Researcher: The target is a bacterial TrpR-like protein of the YerC/YecD family: MELEKQLQSKETRELARAILRLRNEEEALMFFRDLFTLEELADASRRWAVARMLEKKMTFDEIERKTGMSSATIARVNYWIHHGMGGYKLMLKRCS

The starting binder is an antibody Fv: VH: QVQLQESGPGLVKPSQTLSLTCSFSGFSLSTPGMGVGWIRQPSGKGLEWLAYIFFDDYKAYNPSLKSRLTISKDTSKNQVSLKITSVTAADTAVYFCARILHGVLDYWGQGTLVTVSS VL: DIQMTQSTSSLSASVGDRVTITCRASQRVIEFLAWYQQKPGKAVKLLIYYASNLESGVPSRFSGSGSGTDYTLTISSLQQEDFATYFCQQHLTGEYTFGQGTKLEIK

How does it sit?

Modeller: Structures and outcomes here are all computed, so each verdict rests on a predicted interface rather than an assay. Numbering is sequential along each chain.

VH CDR-H1 and CDR-H2 meet the target between His82 and Lys89, while CDR-H3 reaches Tyr79, Trp80 and the N-terminus. VL lies against the helical target residues Ala72, Arg76 and Tyr79, and also helps surround Met1.

Researcher: VH Tyr58, in CDR-H2, rests against target His82. What does Y58L do?

Modeller: It is predicted to bind far worse. No reliable pose emerges, so I can only suggest that this spot needs a polar group, which leucine lacks.

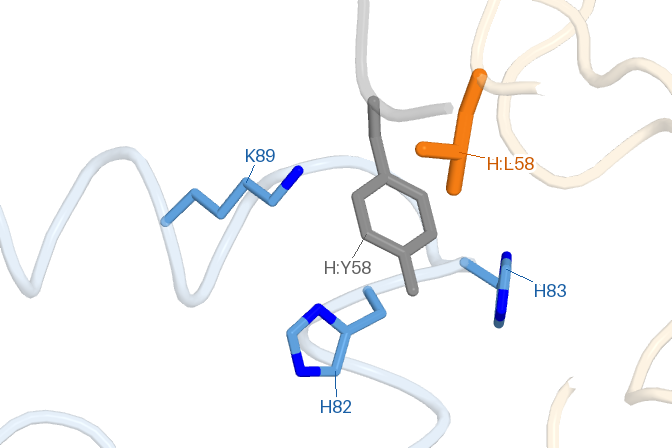
VH Y58L near target His82, His83 and Lys89, with the old side chain gray, the new one orange and target residues blue. Dashes in these pictures mark polar contacts in a single prediction; the description keeps to bonds found in a majority of the models.

Researcher: What about VH Y58D with VL I30L? In CDR-L1, Ile30 touches target Ala72 and Arg76, with a backbone hydrogen bond to the latter.

Modeller: Predicted affinity is higher, and this becomes the template, the best design so far. VH Asp58 hydrogen-bonds to target His82 and forms a salt bridge with Lys89, while VL Leu30 keeps the isoleucine's contacts. The charge pair is a plausible cause, though neither change is isolated.

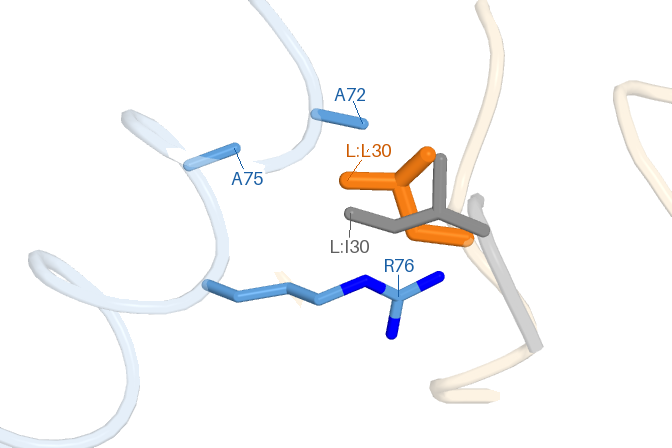
VL I30L beside target Ala72, Ala75 and Arg76.

Researcher: The next step pairs VH P32Y with VL L30N. The CDR-H1 proline lies on target Met85, and the leucine on Ala72 and Arg76.

Modeller: That is a large predicted loss, with no trustworthy pose. Either change could disturb nonpolar packing, tyrosine through its bulk and asparagine through its polarity.

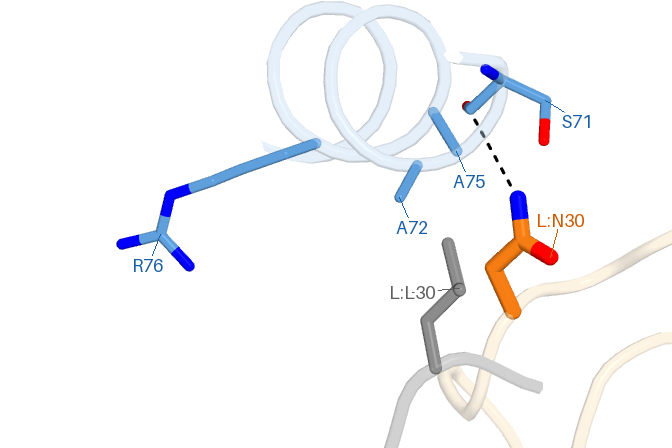
VL L30N beside target Ser71, Ala72, Ala75 and Arg76.

Researcher: VL Tyr49, a framework residue, contacts target Met1 and Leu3. How does Y49V fare?

Modeller: It is computed to be strongly unfavorable. The binder's placement becomes uncertain, but valine is probably too short to replace the ring as a support for the target's N-terminus.

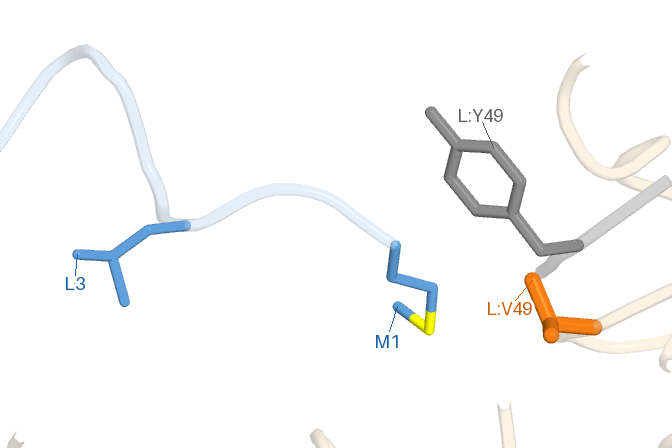
VL Y49V with target Met1 and Leu3.

Researcher: And VH H102L, in CDR-H3? The histidine touches target Leu3, Glu4, Trp80, Gly84 and Met85. It hydrogen-bonds to Glu4 and the His83 backbone, and through its own backbone to Tyr79.

Modeller: This variant is predicted to bind more tightly and becomes the template. VH Leu102 retains only the backbone bond to target Tyr79 and the packing against Trp80 and Gly84. A compact nonpolar side chain may suit that surface, since burying polar atoms can cost more than their hydrogen bonds repay.

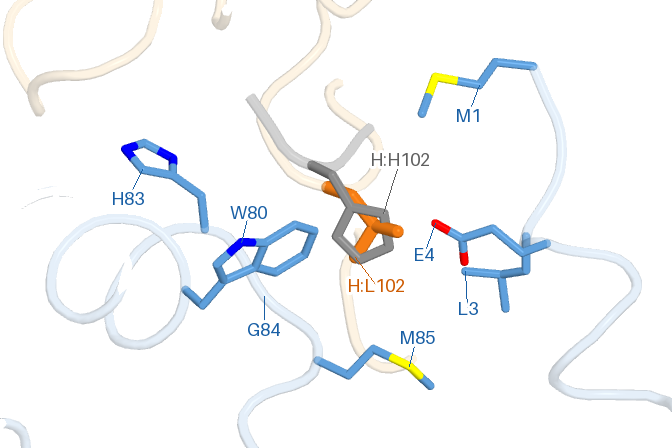
VH H102L among target Glu4, Trp80, His83, Gly84 and Met85.

Researcher: Suppose VH Y52V comes with VL L30F. The CDR-H2 tyrosine leans on target His83, and the leucine still covers Ala72 and Arg76.

Modeller: Predicted affinity is about the same, so the template stays. VL Phe30 spreads over target Phe60, Ser71, Ala72 and Ala75, but VH Val52 finds no steady partner, and VH Pro32, Phe54 and Asp58 lose contacts. Gains and losses may be cancelling.

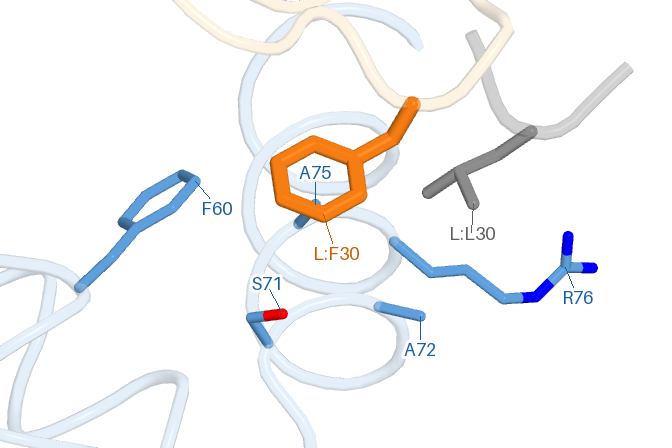
VL L30F with target Phe60, Ser71, Ala72, Ala75 and Arg76.

Researcher: VH Phe54, in CDR-H2, also sits against target His83. What happens with F54L?

Modeller: It gives a predicted gain and joins the template. VH Leu54 only grazes target His82, and VH Asp58 loses its hydrogen bond to that histidine, so the contacts don't explain the result.

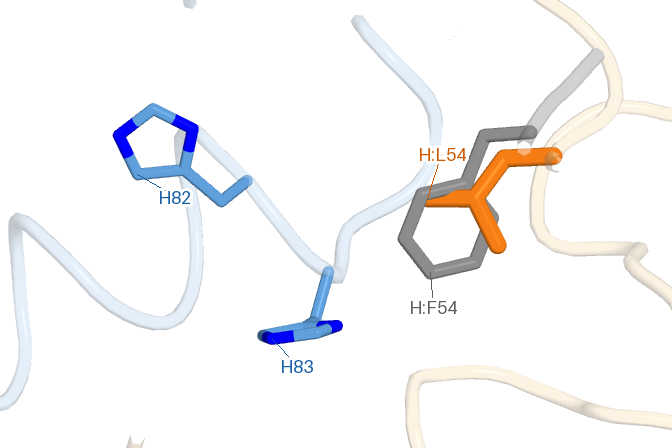
VH F54L beside target His82 and His83.

Researcher: What does VL L30N do alone, replacing the leucine on target Ala72 and Arg76?

Modeller: The design is predicted to bind more weakly. VL Asn30 merely brushes target Ser71 and Ala75, and the backbone bond to Arg76 is gone. This helical patch seems to prefer a hydrophobic partner.

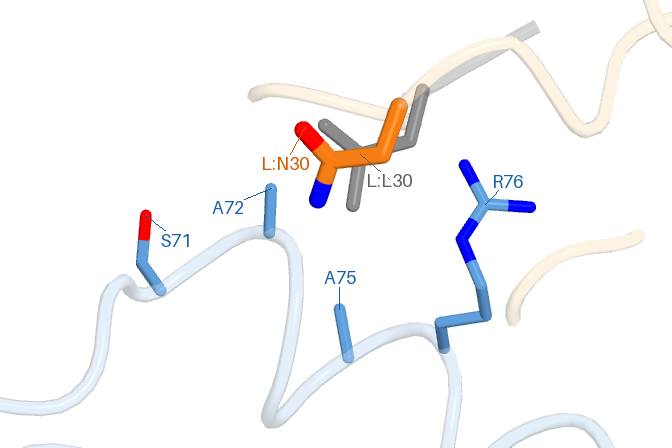
VL L30N near target Ser71, Ala72, Ala75 and Arg76.

Researcher: Nearby in CDR-L1, VL Phe32 lies against target Arg76 and Tyr79. How about F32D?

Modeller: Predicted affinity is much lower, even though VL Asp32 forms a salt bridge with target Arg76 and still touches Tyr79. The charge pair probably cannot make up for the ring's broad surface and the cost of stripping water from aspartate.

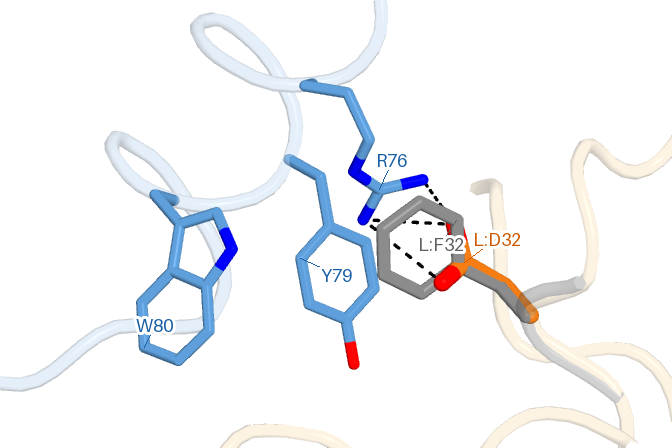
VL F32D with target Arg76, Tyr79 and Trp80.

Researcher: Consider VH D56S/G103V. Asp56, in CDR-H2, has a salt bridge to target Lys89, and Gly103, in CDR-H3, just skims Tyr79 and His83.

Modeller: The pair is computed to be highly unfavorable and yields no dependable pose. Serine removes a charge and valine adds bulk close to the target; either could be responsible.

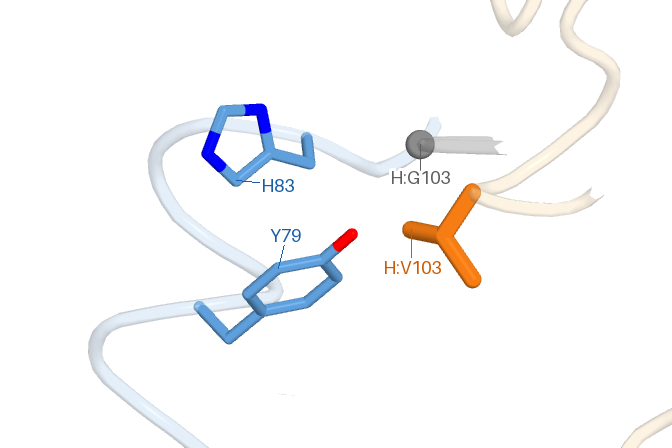
VH G103V beside target Tyr79 and His83.

Researcher: What of VH P32R/Y52R, where the proline meets target Met85 and the tyrosine meets His83?

Modeller: It is predicted to bind worse. VH Arg32 still reaches target Met85, but VH Arg52 hardly meets His83, and VL Tyr96 loses its contact with that histidine. Reduced aromatic packing there may be the cause, though the two changes aren't separated.

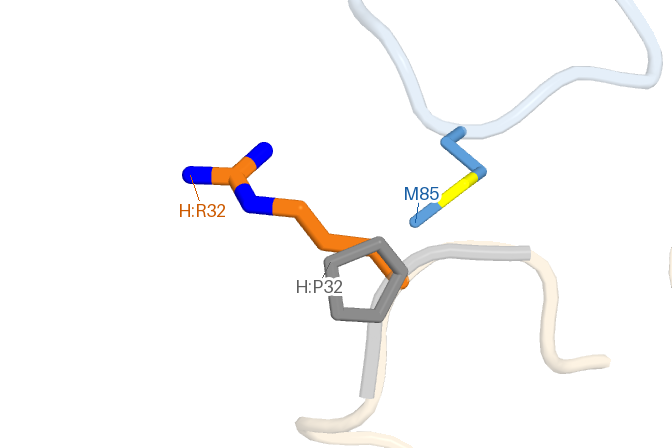
VH P32R beside target Met85.

Researcher: Another step combines VH G103P, at the glycine near target Tyr79 and His83, with VL Y49A, at the tyrosine on Met1.

Modeller: The predicted loss is large, and the pose is unresolved. Removing the VL ring echoes Y49V, although proline could also distort CDR-H3.

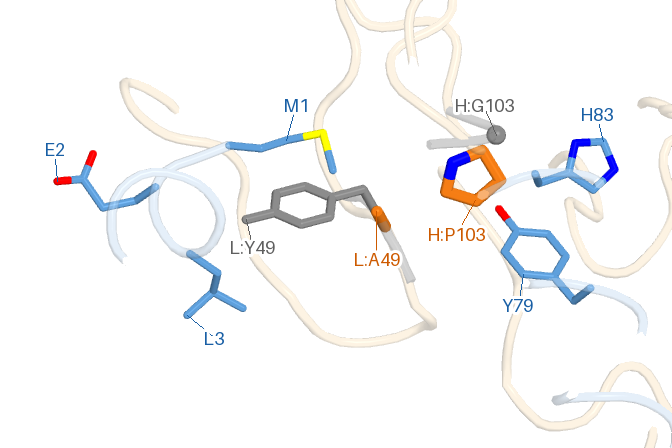
VH G103P and VL Y49A laid onto the template's pose, with target Met1, Glu2, Leu3, Tyr79 and His83.

Researcher: And VH G103F/D106V? Both CDR-H3 residues make only glancing contact, the glycine with target Tyr79 and His83, the aspartate with Met1.

Modeller: Predicted affinity is lower. Both new side chains settle against those same target residues, but VH Tyr52 comes off His83, VH Asp58 loses its bridge to Lys89, and VL His91 stops packing against Tyr79. The added bulk may displace its neighbors.

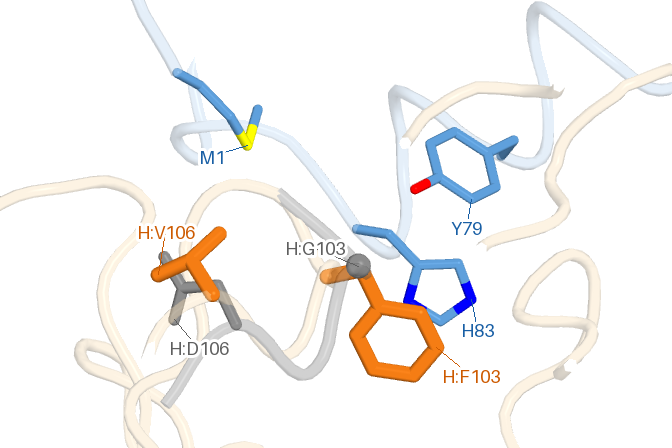
VH G103F/D106V with target Met1, Tyr79 and His83.

Researcher: VL His91, in CDR-L3, rests on target Tyr79 and hydrogen-bonds to it. What does H91S do?

Modeller: It is computed to be roughly neutral, and the template keeps histidine. VL Ser91 scarcely reaches target Tyr79 and His83, while VL Leu92 picks up Ala75. Either that compensates or the hydrogen bond contributes little.

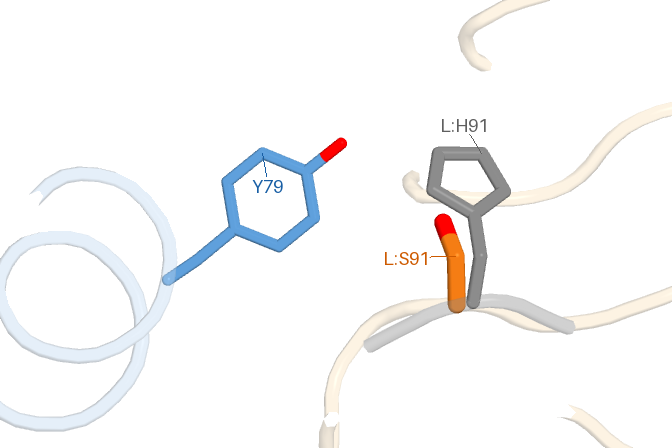
VL H91S beside target Tyr79.

Researcher: How about VH G33H/L102F? Gly33, in CDR-H1, lightly touches target Gly84 and Met85. Leu102 sits on target Trp80 and Gly84, with its backbone bonded to Tyr79.

Modeller: This is predicted to bind far more weakly. VH Phe102 keeps those contacts and adds target Glu4 and Met85. VH His33 also meets Met85, while VH Phe55 loses it. I suspect crowding around that methionine, but cannot assign it to either change.

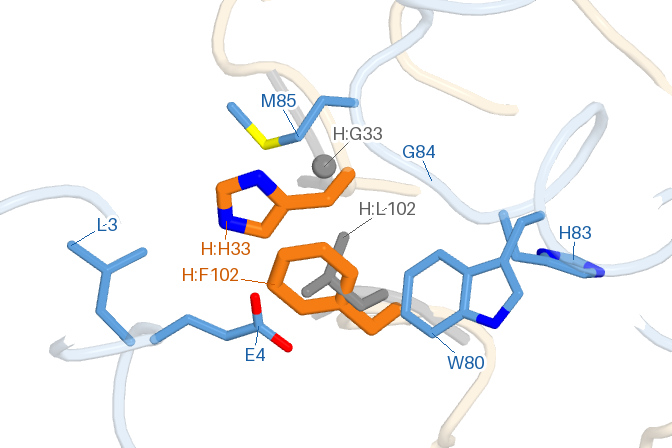
VH G33H/L102F among target Glu4, Trp80, His83, Gly84 and Met85.

Researcher: Which design comes out best overall?

Modeller: The one carrying VH F54L/Y58D/H102L and VL I30L. It is predicted to bind far better than the start, with moderate confidence in the modelled interface.

Its sequence is: VH: QVQLQESGPGLVKPSQTLSLTCSFSGFSLSTPGMGVGWIRQPSGKGLEWLAYILFDDDKAYNPSLKSRLTISKDTSKNQVSLKITSVTAADTAVYFCARILLGVLDYWGQGTLVTVSS VL: DIQMTQSTSSLSASVGDRVTITCRASQRVLEFLAWYQQKPGKAVKLLIYYASNLESGVPSRFSGSGSGTDYTLTISSLQQEDFATYFCQQHLTGEYTFGQGTKLEIK

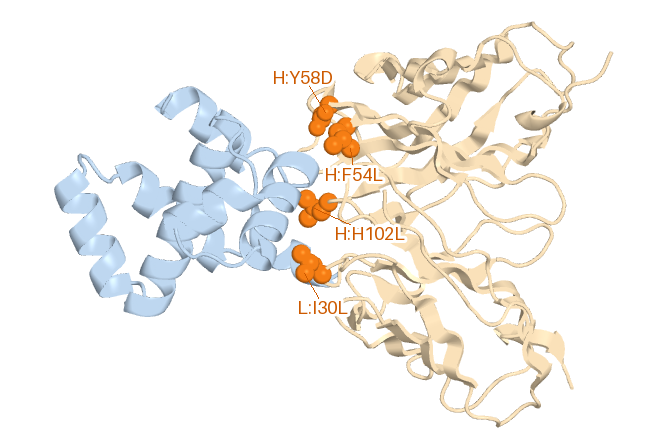
The final complex, with the target pale blue, the binder pale orange and side chains that differ from the start as orange spheres.

Researcher: So what does this target want from a binder?

Modeller: The predictions favor acidic residues at VH 56 and 58 facing target Lys89, and leucine at VH 102 against Trp80 and Gly84. They also prefer leucine to phenylalanine at VH 54, for unclear reasons. In VL, they favor a hydrophobic residue at 30 near target Ala72, an aromatic ring at 32 over Arg76 and Tyr79, and tyrosine at 49 against Met1. VL 91 tolerates serine.

They argue against leucine at VH 58, asparagine at VL 30, aspartate at VL 32 and small side chains at VL 49. More tentatively, since the evidence comes from paired changes, they favor keeping VH Pro32 and Gly33 beside target Met85, and VH Gly103 beside Tyr79 and His83. Extra contacts are no guarantee of a predicted gain, especially when existing ones are lost.